Researcher: The target is a TlpA family protein disulfide reductase from a Deltaproteobacteria bacterium.

Target sequence: MKSACKGRRRIGAIVLLWLGMTVSPGIPAKGAPSSPQVYRLDAAGLETLLRLHRRHGRPVLLNFWATWCEPCVQEFPALIEVRRTYPRETLGMILVSLDEPGEVEGAVLPFLRRFGIDFPIYLLDPRKVVETFALADPTWDGSIPATVLYDRKGKRVVRLVGAQKVETLKAHIDLLLNVGGKE

Starting binder sequence: DRDRVEYRRSIMKAVFLQLLERGLIKNKEELEKFYENFYENWFGKGPPLSDEERKELYKEFLKEFEEFKKKKK

Folding the sequences together gives this model.
């Protein structure tokens, strides 16, 4: 047994956590420098964000979720992996919580901290639900999780209903990046 | 609790009326599918409605649907 080799094969050591390369083993937890930022969003705000990304030639992934939606929670690691895979200048991501406004401190923020979220998260303005949903996709029945994809020119391409695997999301995004040149 | 239930009921009604206005709920079968799907999605894990509240909510939607059909004709 060559286990006397400096114990660098300690298995339970920090080194063994490298198997979760897409997981942040303890590092973000020891020094998250800032709280996650949650911004109120209505239809005018969503339109502004979509126009901003269109102006920069970026396709957009718009996702609706909530902390009380178990499939949404199960999907969230895939959304984080998408954020890590595609640079911010390449893909716009707009994540919108449908949690009740009174649940931001008690549910939304703790959830975002647990996942180490360091990018803006939006909260739906409940007084503007109809307009915001219609802007995202006028045929949508409000079922979550829902992911709406827009091409580089701001055209809605598809709405994916239900939790998606990261591979499915990446396949759609790659098509959008391949088709919508900056031209 | 009760505030969460009322919040989700208000969302459900707003979405229902939008789909109805756009012709995306055309008959009672589609109404029932919308109702069951939304209820399971938005209430199935959270604070549920009582059985009586559920039945009354469905009756409200059915009434709105029937009145919309009359005005459309």
């Amino acid at each position: 047994m060559k286990s006397a080799c400096k114990g660098r094969r300690r298995i339970g050591a920090i080194v063994l956590l490298w198997l979760g390369m897409t997981v942040s083993p303890g590092i973000p937890a020891k020094g998250a420098p800032s709280s996650p930022q949650v911004y109120r969003l209505d239809a005018a705000g969503l339109e502004t964000l979509l126009r901003l990304h269109r102006r920069h030639g970026r396709p957009v992934l718009l996702n609706f979720w909530a902390t009380w939606c178990e499939p949404c929670v199960q999907e969230f690691p895939a959304l984080i992996e998408v954020r890590r895979t595609y640079p911010r200048e390449t893909l716009g991501m707009i994540l919108v919580s449908l949690d009740e406004p009174g649940e931001v401190e008690g549910a939304v923020l703790p959830f975002l901290r647990r996942f180490g979220i360091d990018f803006p998260i939006y909260l739906l303005d409940p007084r503007k639900v109809v307009e915001t949903f219609a802007l995202a996709d006028p045929t949508w029945d409000g079922s979550i999780p829902a992911t709406v994809l827009y091409d580089r020119k701001g055209k809605r391409v598809v709405r994916l209903v239900g939790a998606q695997k990261v591979e499915t999301l990446k396949a759609h995004i790659d098509l959008l990046l391949n088709v919508g040149g900056k031209e | 609790d009760r505030d969460r239930v009322e919040y989700r009921r208000s969302i459900m009604k707003a979405v229902f009326l939008q789909l109805l206005e756009r012709g995306l709920i055309k008959n009672k079968e589609e109404l029932e599918k919308f109702y069951e799907n939304f209820y399971e999605n938005w209430f199935g894990k959270g604070p549920p409605l009582s059985d009586e509240e559920r039945k009354e909510l469905y009756k409200e939607f059915l009434k709105e649907f029937e009145e919309f059909k009359k005005k459309k004709k």

Modeller: Every structure and binding effect here is computed, not measured.

Researcher: The binder's Leu19, in helix 1, rests against target Asp141. Does Leu19Phe make the binder stick better?

Modeller: No, predicted binding is much worse, and no reliable pose emerges. A rigid aromatic ring may be too bulky beside this target loop.

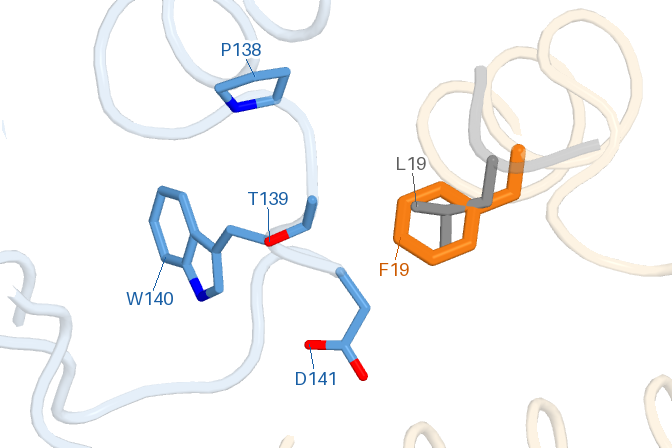
Leu19Phe near target Pro138 to Asp141, with the old side chain gray, the new one orange and target residues blue. Throughout, dashed lines are the polar contacts of just the one model drawn; only those that persist from model to model count as bonds in the text.

Researcher: Binder Tyr7, in helix 1, touches target Asp99, Glu100, Pro101 and Pro126. Binder Trp42, in helix 2, meets target Trp68 and Leu98 and hydrogen-bonds to the Gly142 backbone. Does Tyr7Phe with Trp42Tyr help or hurt?

Modeller: It hurts badly in the prediction, leaving the binder's placement uncertain. One mutation removes a hydroxyl and the other shrinks a ring system, but their effects can't be separated here.

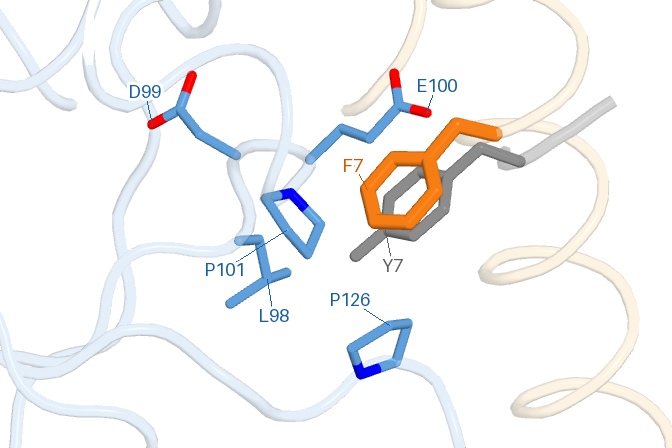
Tyr7Phe beside target Leu98 to Pro101 and Pro126.

Researcher: Binder Asn41, in helix 2, touches target Ser143 and hydrogen-bonds to the Ile144 backbone. How would you describe the impact of Asn41Gln with Trp42Tyr?

Modeller: Strongly negative, most likely, with no dependable model of the complex. Both original residues bond to the same stretch of target backbone, so either replacement could upset that geometry.

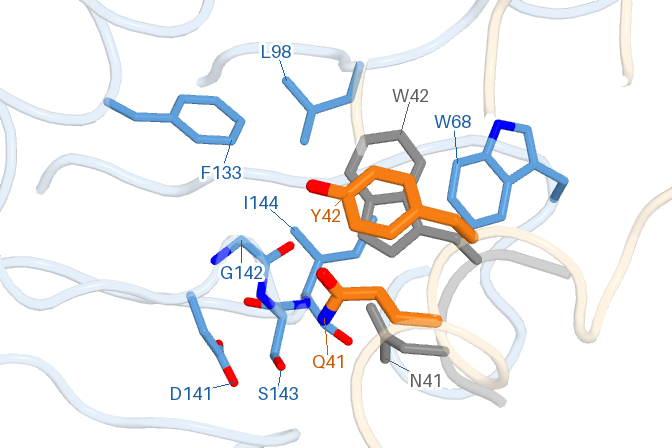
Asn41Gln and Trp42Tyr, overlaid on the earlier pose, near target Trp68, Leu98 and Gly142 to Ile144.

Researcher: Binder Val15, in helix 1, contacts target Phe133 and Asp141, while Leu24, in the following loop, contacts target Thr139. What is the expected outcome of Val15Leu with Leu24Ser?

Modeller: Probably much diminished binding, and the pose is unresolved. Leucine might crowd position 15, or serine might give up useful nonpolar contact at 24.

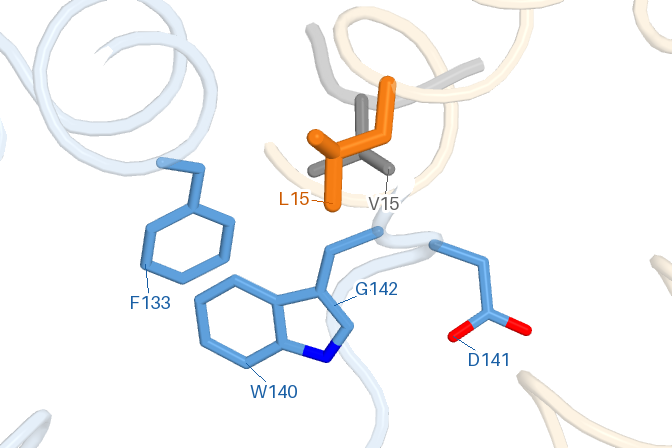
Val15Leu beside target Phe133 and Trp140 to Gly142.

Researcher: Does Tyr7Phe alone, at the ring lying against target Pro101 and Pro126, reduce affinity?

Modeller: Yes, predicted affinity decreases. Phenylalanine keeps the same neighbours, but binder Arg8 loses its salt bridge to target Glu100. The ring's own contacts don't explain the decline.

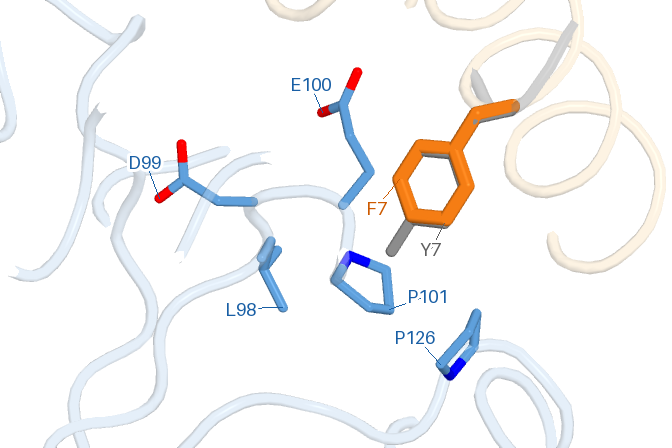
Tyr7Phe with target Leu98 to Pro101 and Pro126.

Researcher: Would Leu24Glu with Asn41Gln, changing the contacts with target Thr139 and Ile144, count as affinity-maturing?

Modeller: No, computed affinity erodes sharply, and no convincing pose remains. Glutamate brings negative charge near a loop carrying target Asp141, which may be unfavorable, though Asn41Gln could account for the loss.

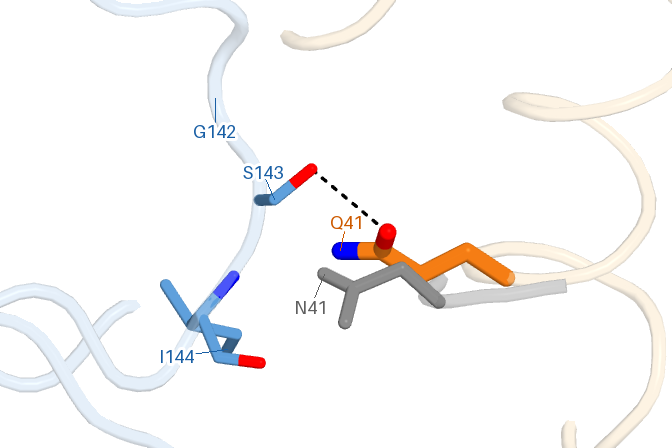
Asn41Gln beside target Gly142, Ser143 and Ile144.

Researcher: Binder Phe34, in helix 2, leans on target Asp141. Does Phe34Trp, together with Trp42Tyr by target Trp68, tighten binding?

Modeller: No, modelled binding is far weaker, with no trustworthy placement. Every variant containing Trp42Tyr so far has done this, so it says little about Phe34Trp.

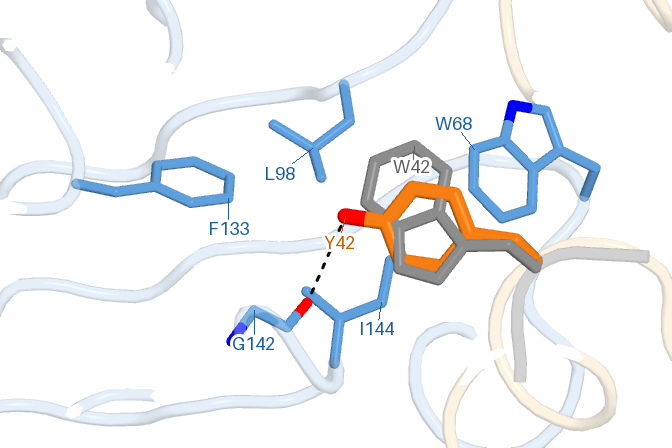
Trp42Tyr among target Trp68, Leu98, Phe133, Gly142 and Ile144.

Researcher: Does Tyr7Met with Asn41Trp help or hurt, given the originals' contacts with the target prolines and the Ile144 backbone?

Modeller: It is predicted to hurt greatly, and the binder finds no clear position. Methionine lacks a flat ring, and tryptophan is much bulkier than the amide it replaces. Either could matter.

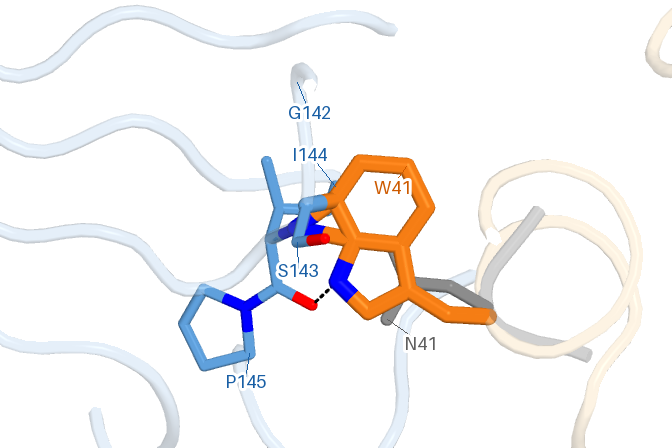
Asn41Trp beside target Gly142 to Pro145.

Researcher: What impact does Asn41Gln have alone, at the hydrogen bond to target Ile144?

Modeller: Very negative, most likely, without a credible pose. An extra methylene may misplace the amide in this version of the binder. That could suffice to explain the earlier pairs containing it.

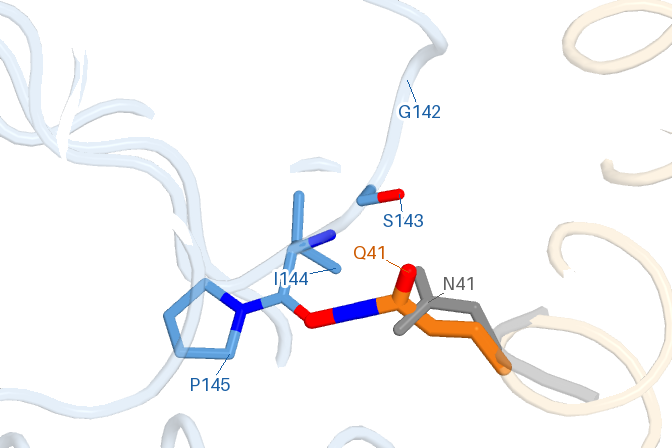
Asn41Gln with target Gly142 to Pro145.

Researcher: What is expected from Trp42Tyr alone, where the indole meets target Trp68, Leu98 and Gly142?

Modeller: Probably far poorer binding, again with an uncertain pose. Tyrosine is aromatic and can donate a hydrogen bond, but it may not fill the site as the larger indole does.

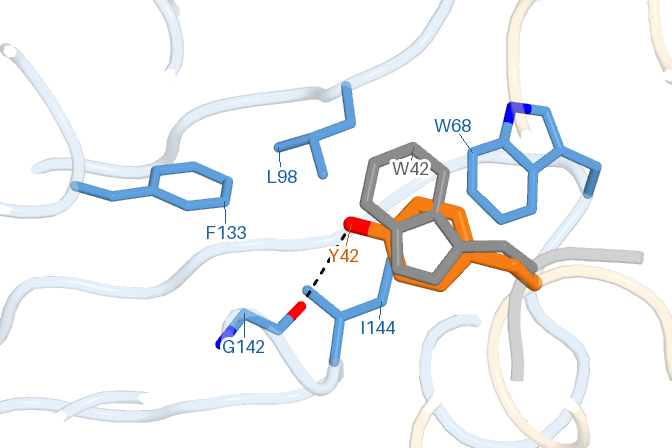
Trp42Tyr with target Trp68, Leu98, Phe133, Gly142 and Ile144.

Researcher: Binder Arg8, in helix 1, touches target Trp68 and pairs with Glu100. Binder Lys45, in the loop after helix 2, pairs with target Glu70. Does Arg8Ser with Lys45Ile reduce affinity?

Modeller: Yes, predicted affinity drops steeply, and the complex is poorly defined. Neither replacement can form a salt bridge, and serine probably can't reach target Trp68. The starting design remains the running best.

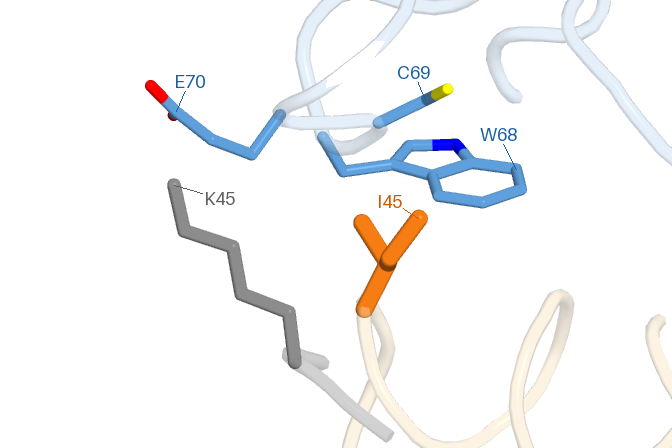
Lys45Ile, overlaid on the earlier pose, near target Trp68, Cys69 and Glu70.

Researcher: Binder Gln18, in helix 1, contacts target Val130. Would Gln18Asn mature affinity?

Modeller: Yes, it is predicted to, and this becomes the running best. Asparagine still touches target Val130, and the shorter amide may fit more comfortably, although the contacts show no clear cause. The salt bridges from binder Arg8 and Lys45 both disappear, suggesting that neither is essential.

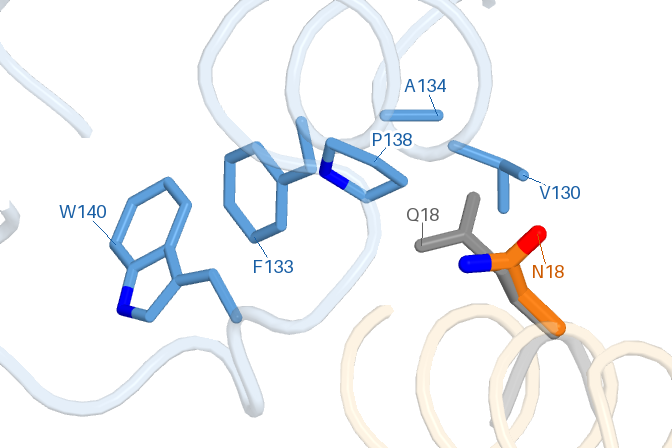
Gln18Asn near target Val130, Phe133, Ala134, Pro138 and Trp140.

Researcher: Binder Asp3, early in helix 1, only grazes target Glu100, and binder Phe34 rests on target Asp141. Does adding Asp3Ala and Phe34Trp make the running best stick better?

Modeller: Yes, predicted binding improves greatly, and both are carried forward. Trp34 keeps the contact and adds a hydrogen bond to the target Asp141 backbone, which phenylalanine's ring cannot make. Ala3 has no steady contact, but removing an acid may ease repulsion from target Glu100, which regains its salt bridge with binder Arg8. Binder Tyr7 gains target Leu98 and binder Ala14 gains target Val129, while Asn18 leaves target Val130. Neither mutation can be credited alone.

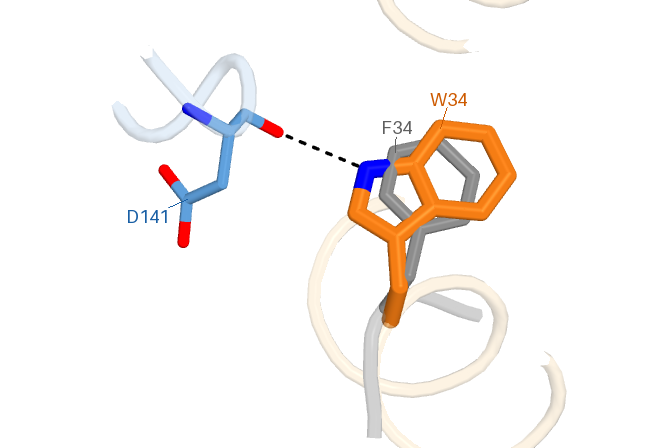
Phe34Trp beside target Asp141.

Researcher: Binder Ala14, in helix 1, sits against target Val129, Val130 and Phe133, and binder Arg8 against target Trp68 and Glu100. Does Arg8Tyr with Ala14Leu help or hurt?

Modeller: It hurts severely in the model, and no firm pose survives. Leucine may wedge apart closely fitted helices, while tyrosine removes a positive charge facing an acidic patch. Either or both could be responsible.

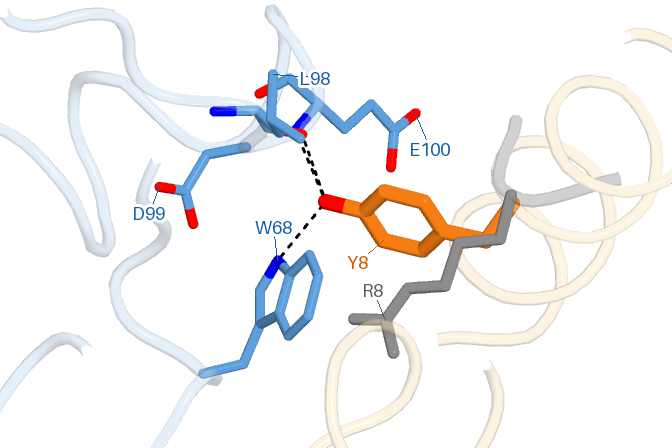
Arg8Tyr near target Trp68 and Leu98 to Glu100.

Researcher: In the running best, binder Trp42 contacts target Ile144 as well as Trp68, Leu98 and Gly142. What is the impact of Trp42Tyr here?

Modeller: Heavily negative, most likely. Tyrosine keeps those neighbours and the Gly142 hydrogen bond. Elsewhere, binder Tyr7 loses target Leu98 and binder Val15 loses target Trp140, although binder Asn41 gains side-chain contact with target Ile144 and Lys45 regains target Glu70. The smaller ring may seat the whole binder less well.

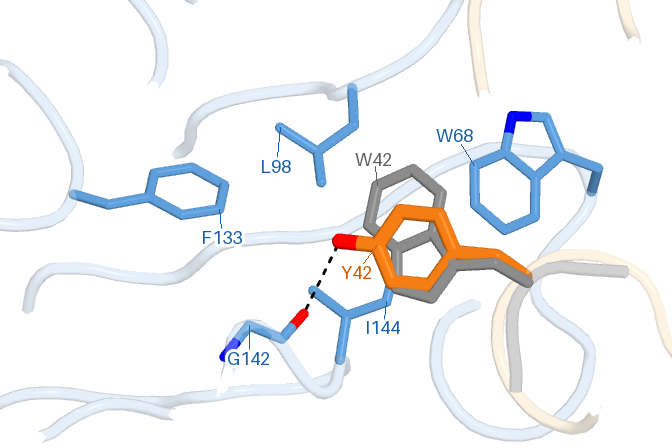
Trp42Tyr amid target Trp68, Leu98, Phe133, Gly142 and Ile144.

Researcher: Binder Tyr7 now hydrogen-bonds to the target Leu98 backbone alongside its ring contacts, and Arg8 still meets target Trp68 and Glu100. What is expected from Tyr7Glu with Arg8Lys?

Modeller: Probably greatly diminished binding, with the placement left in doubt. Glutamate swaps the ring for a negative charge beside target Asp99 and Glu100. Lysine keeps its charge but lacks arginine's flat guanidinium, so it may contribute too.

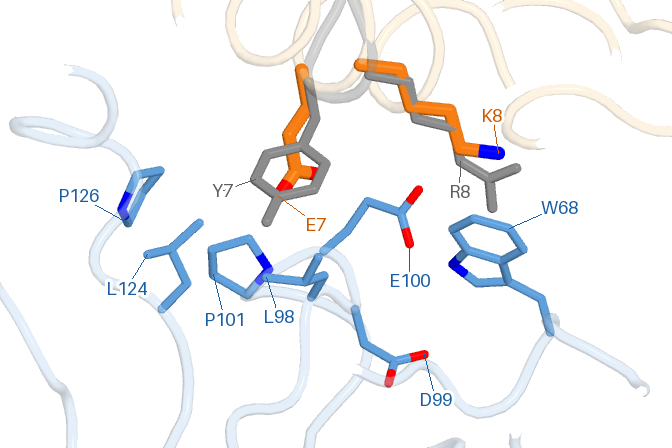
Tyr7Glu and Arg8Lys, overlaid on the earlier pose, near target Trp68, Leu98 to Pro101, Leu124 and Pro126.

Researcher: Binder Tyr7 and Asn41 bond to the target backbone at Leu98 and Ile144, respectively. Does Tyr7Phe with Asn41Gln reduce the running best's affinity?

Modeller: No, predicted affinity increases, and both are kept. Phe7 gives up the hydrogen bond but reaches target Leu124, as does binder Ile11, which leaves Val129. Gln41 keeps its bond and also nestles against target Ile144. Binder Ala3 and Arg4 gain contact with target Glu100 and Glu103, while the Arg8 salt bridge and a bond from binder Asn37 to target Ser143 go. Added nonpolar contact may outweigh those losses. Each mutation alone was unfavorable in the starting design, so the gain seems to depend on their pairing or on the intervening mutations.

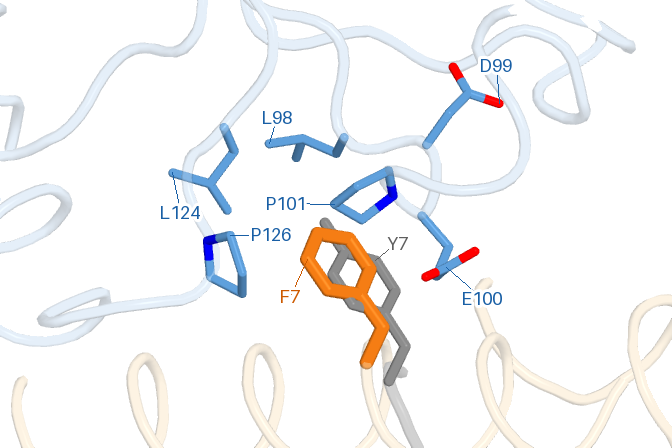
Tyr7Phe among target Leu98 to Pro101, Leu124 and Pro126.

Researcher: Which design is best overall?

Modeller: The one combining Asp3Ala, Tyr7Phe, Gln18Asn, Phe34Trp and Asn41Gln. It is predicted to bind far better than the start, with a confidently modelled interface.

Final binder sequence: DRARVEFRRSIMKAVFLNLLERGLIKNKEELEKWYENFYEQWFGKGPPLSDEERKELYKEFLKEFEEFKKKKK

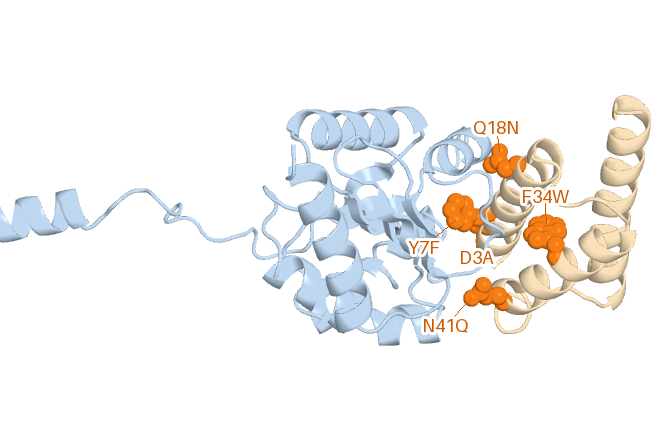
The final complex, with the target pale blue, the binder pale orange and side chains differing from the start as orange spheres.

Researcher: What does this target want from a binder?

Modeller: The predictions favor close nonpolar fit, anchored by hydrogen bonds to the target's backbone. The clearest preference is tryptophan at binder position 42, against target Trp68, Leu98 and Ile144 and bonded to Gly142. The best design also bonds Asn18 to target Val130, Trp34 to target Asp141 and Gln41 to target Ile144.

Along binder helix 1, they favor an aromatic ring at 7 by the target prolines, compact Ala14 and Val15 against target Phe133, and Leu19 by target Asp141. Arg8 and Leu24 are worth retaining, though evidence for positions 8, 14, 15 and 24 comes only from paired mutations. Salt bridges appear dispensable.

Avoid tyrosine at 42 and phenylalanine at 19, and be wary of extra bulk at 14 and 15 or acids facing target Asp99, Glu100 and Asp141. The preference between tyrosine and phenylalanine at 7, and between asparagine and glutamine at 41, depends on the rest of the binder.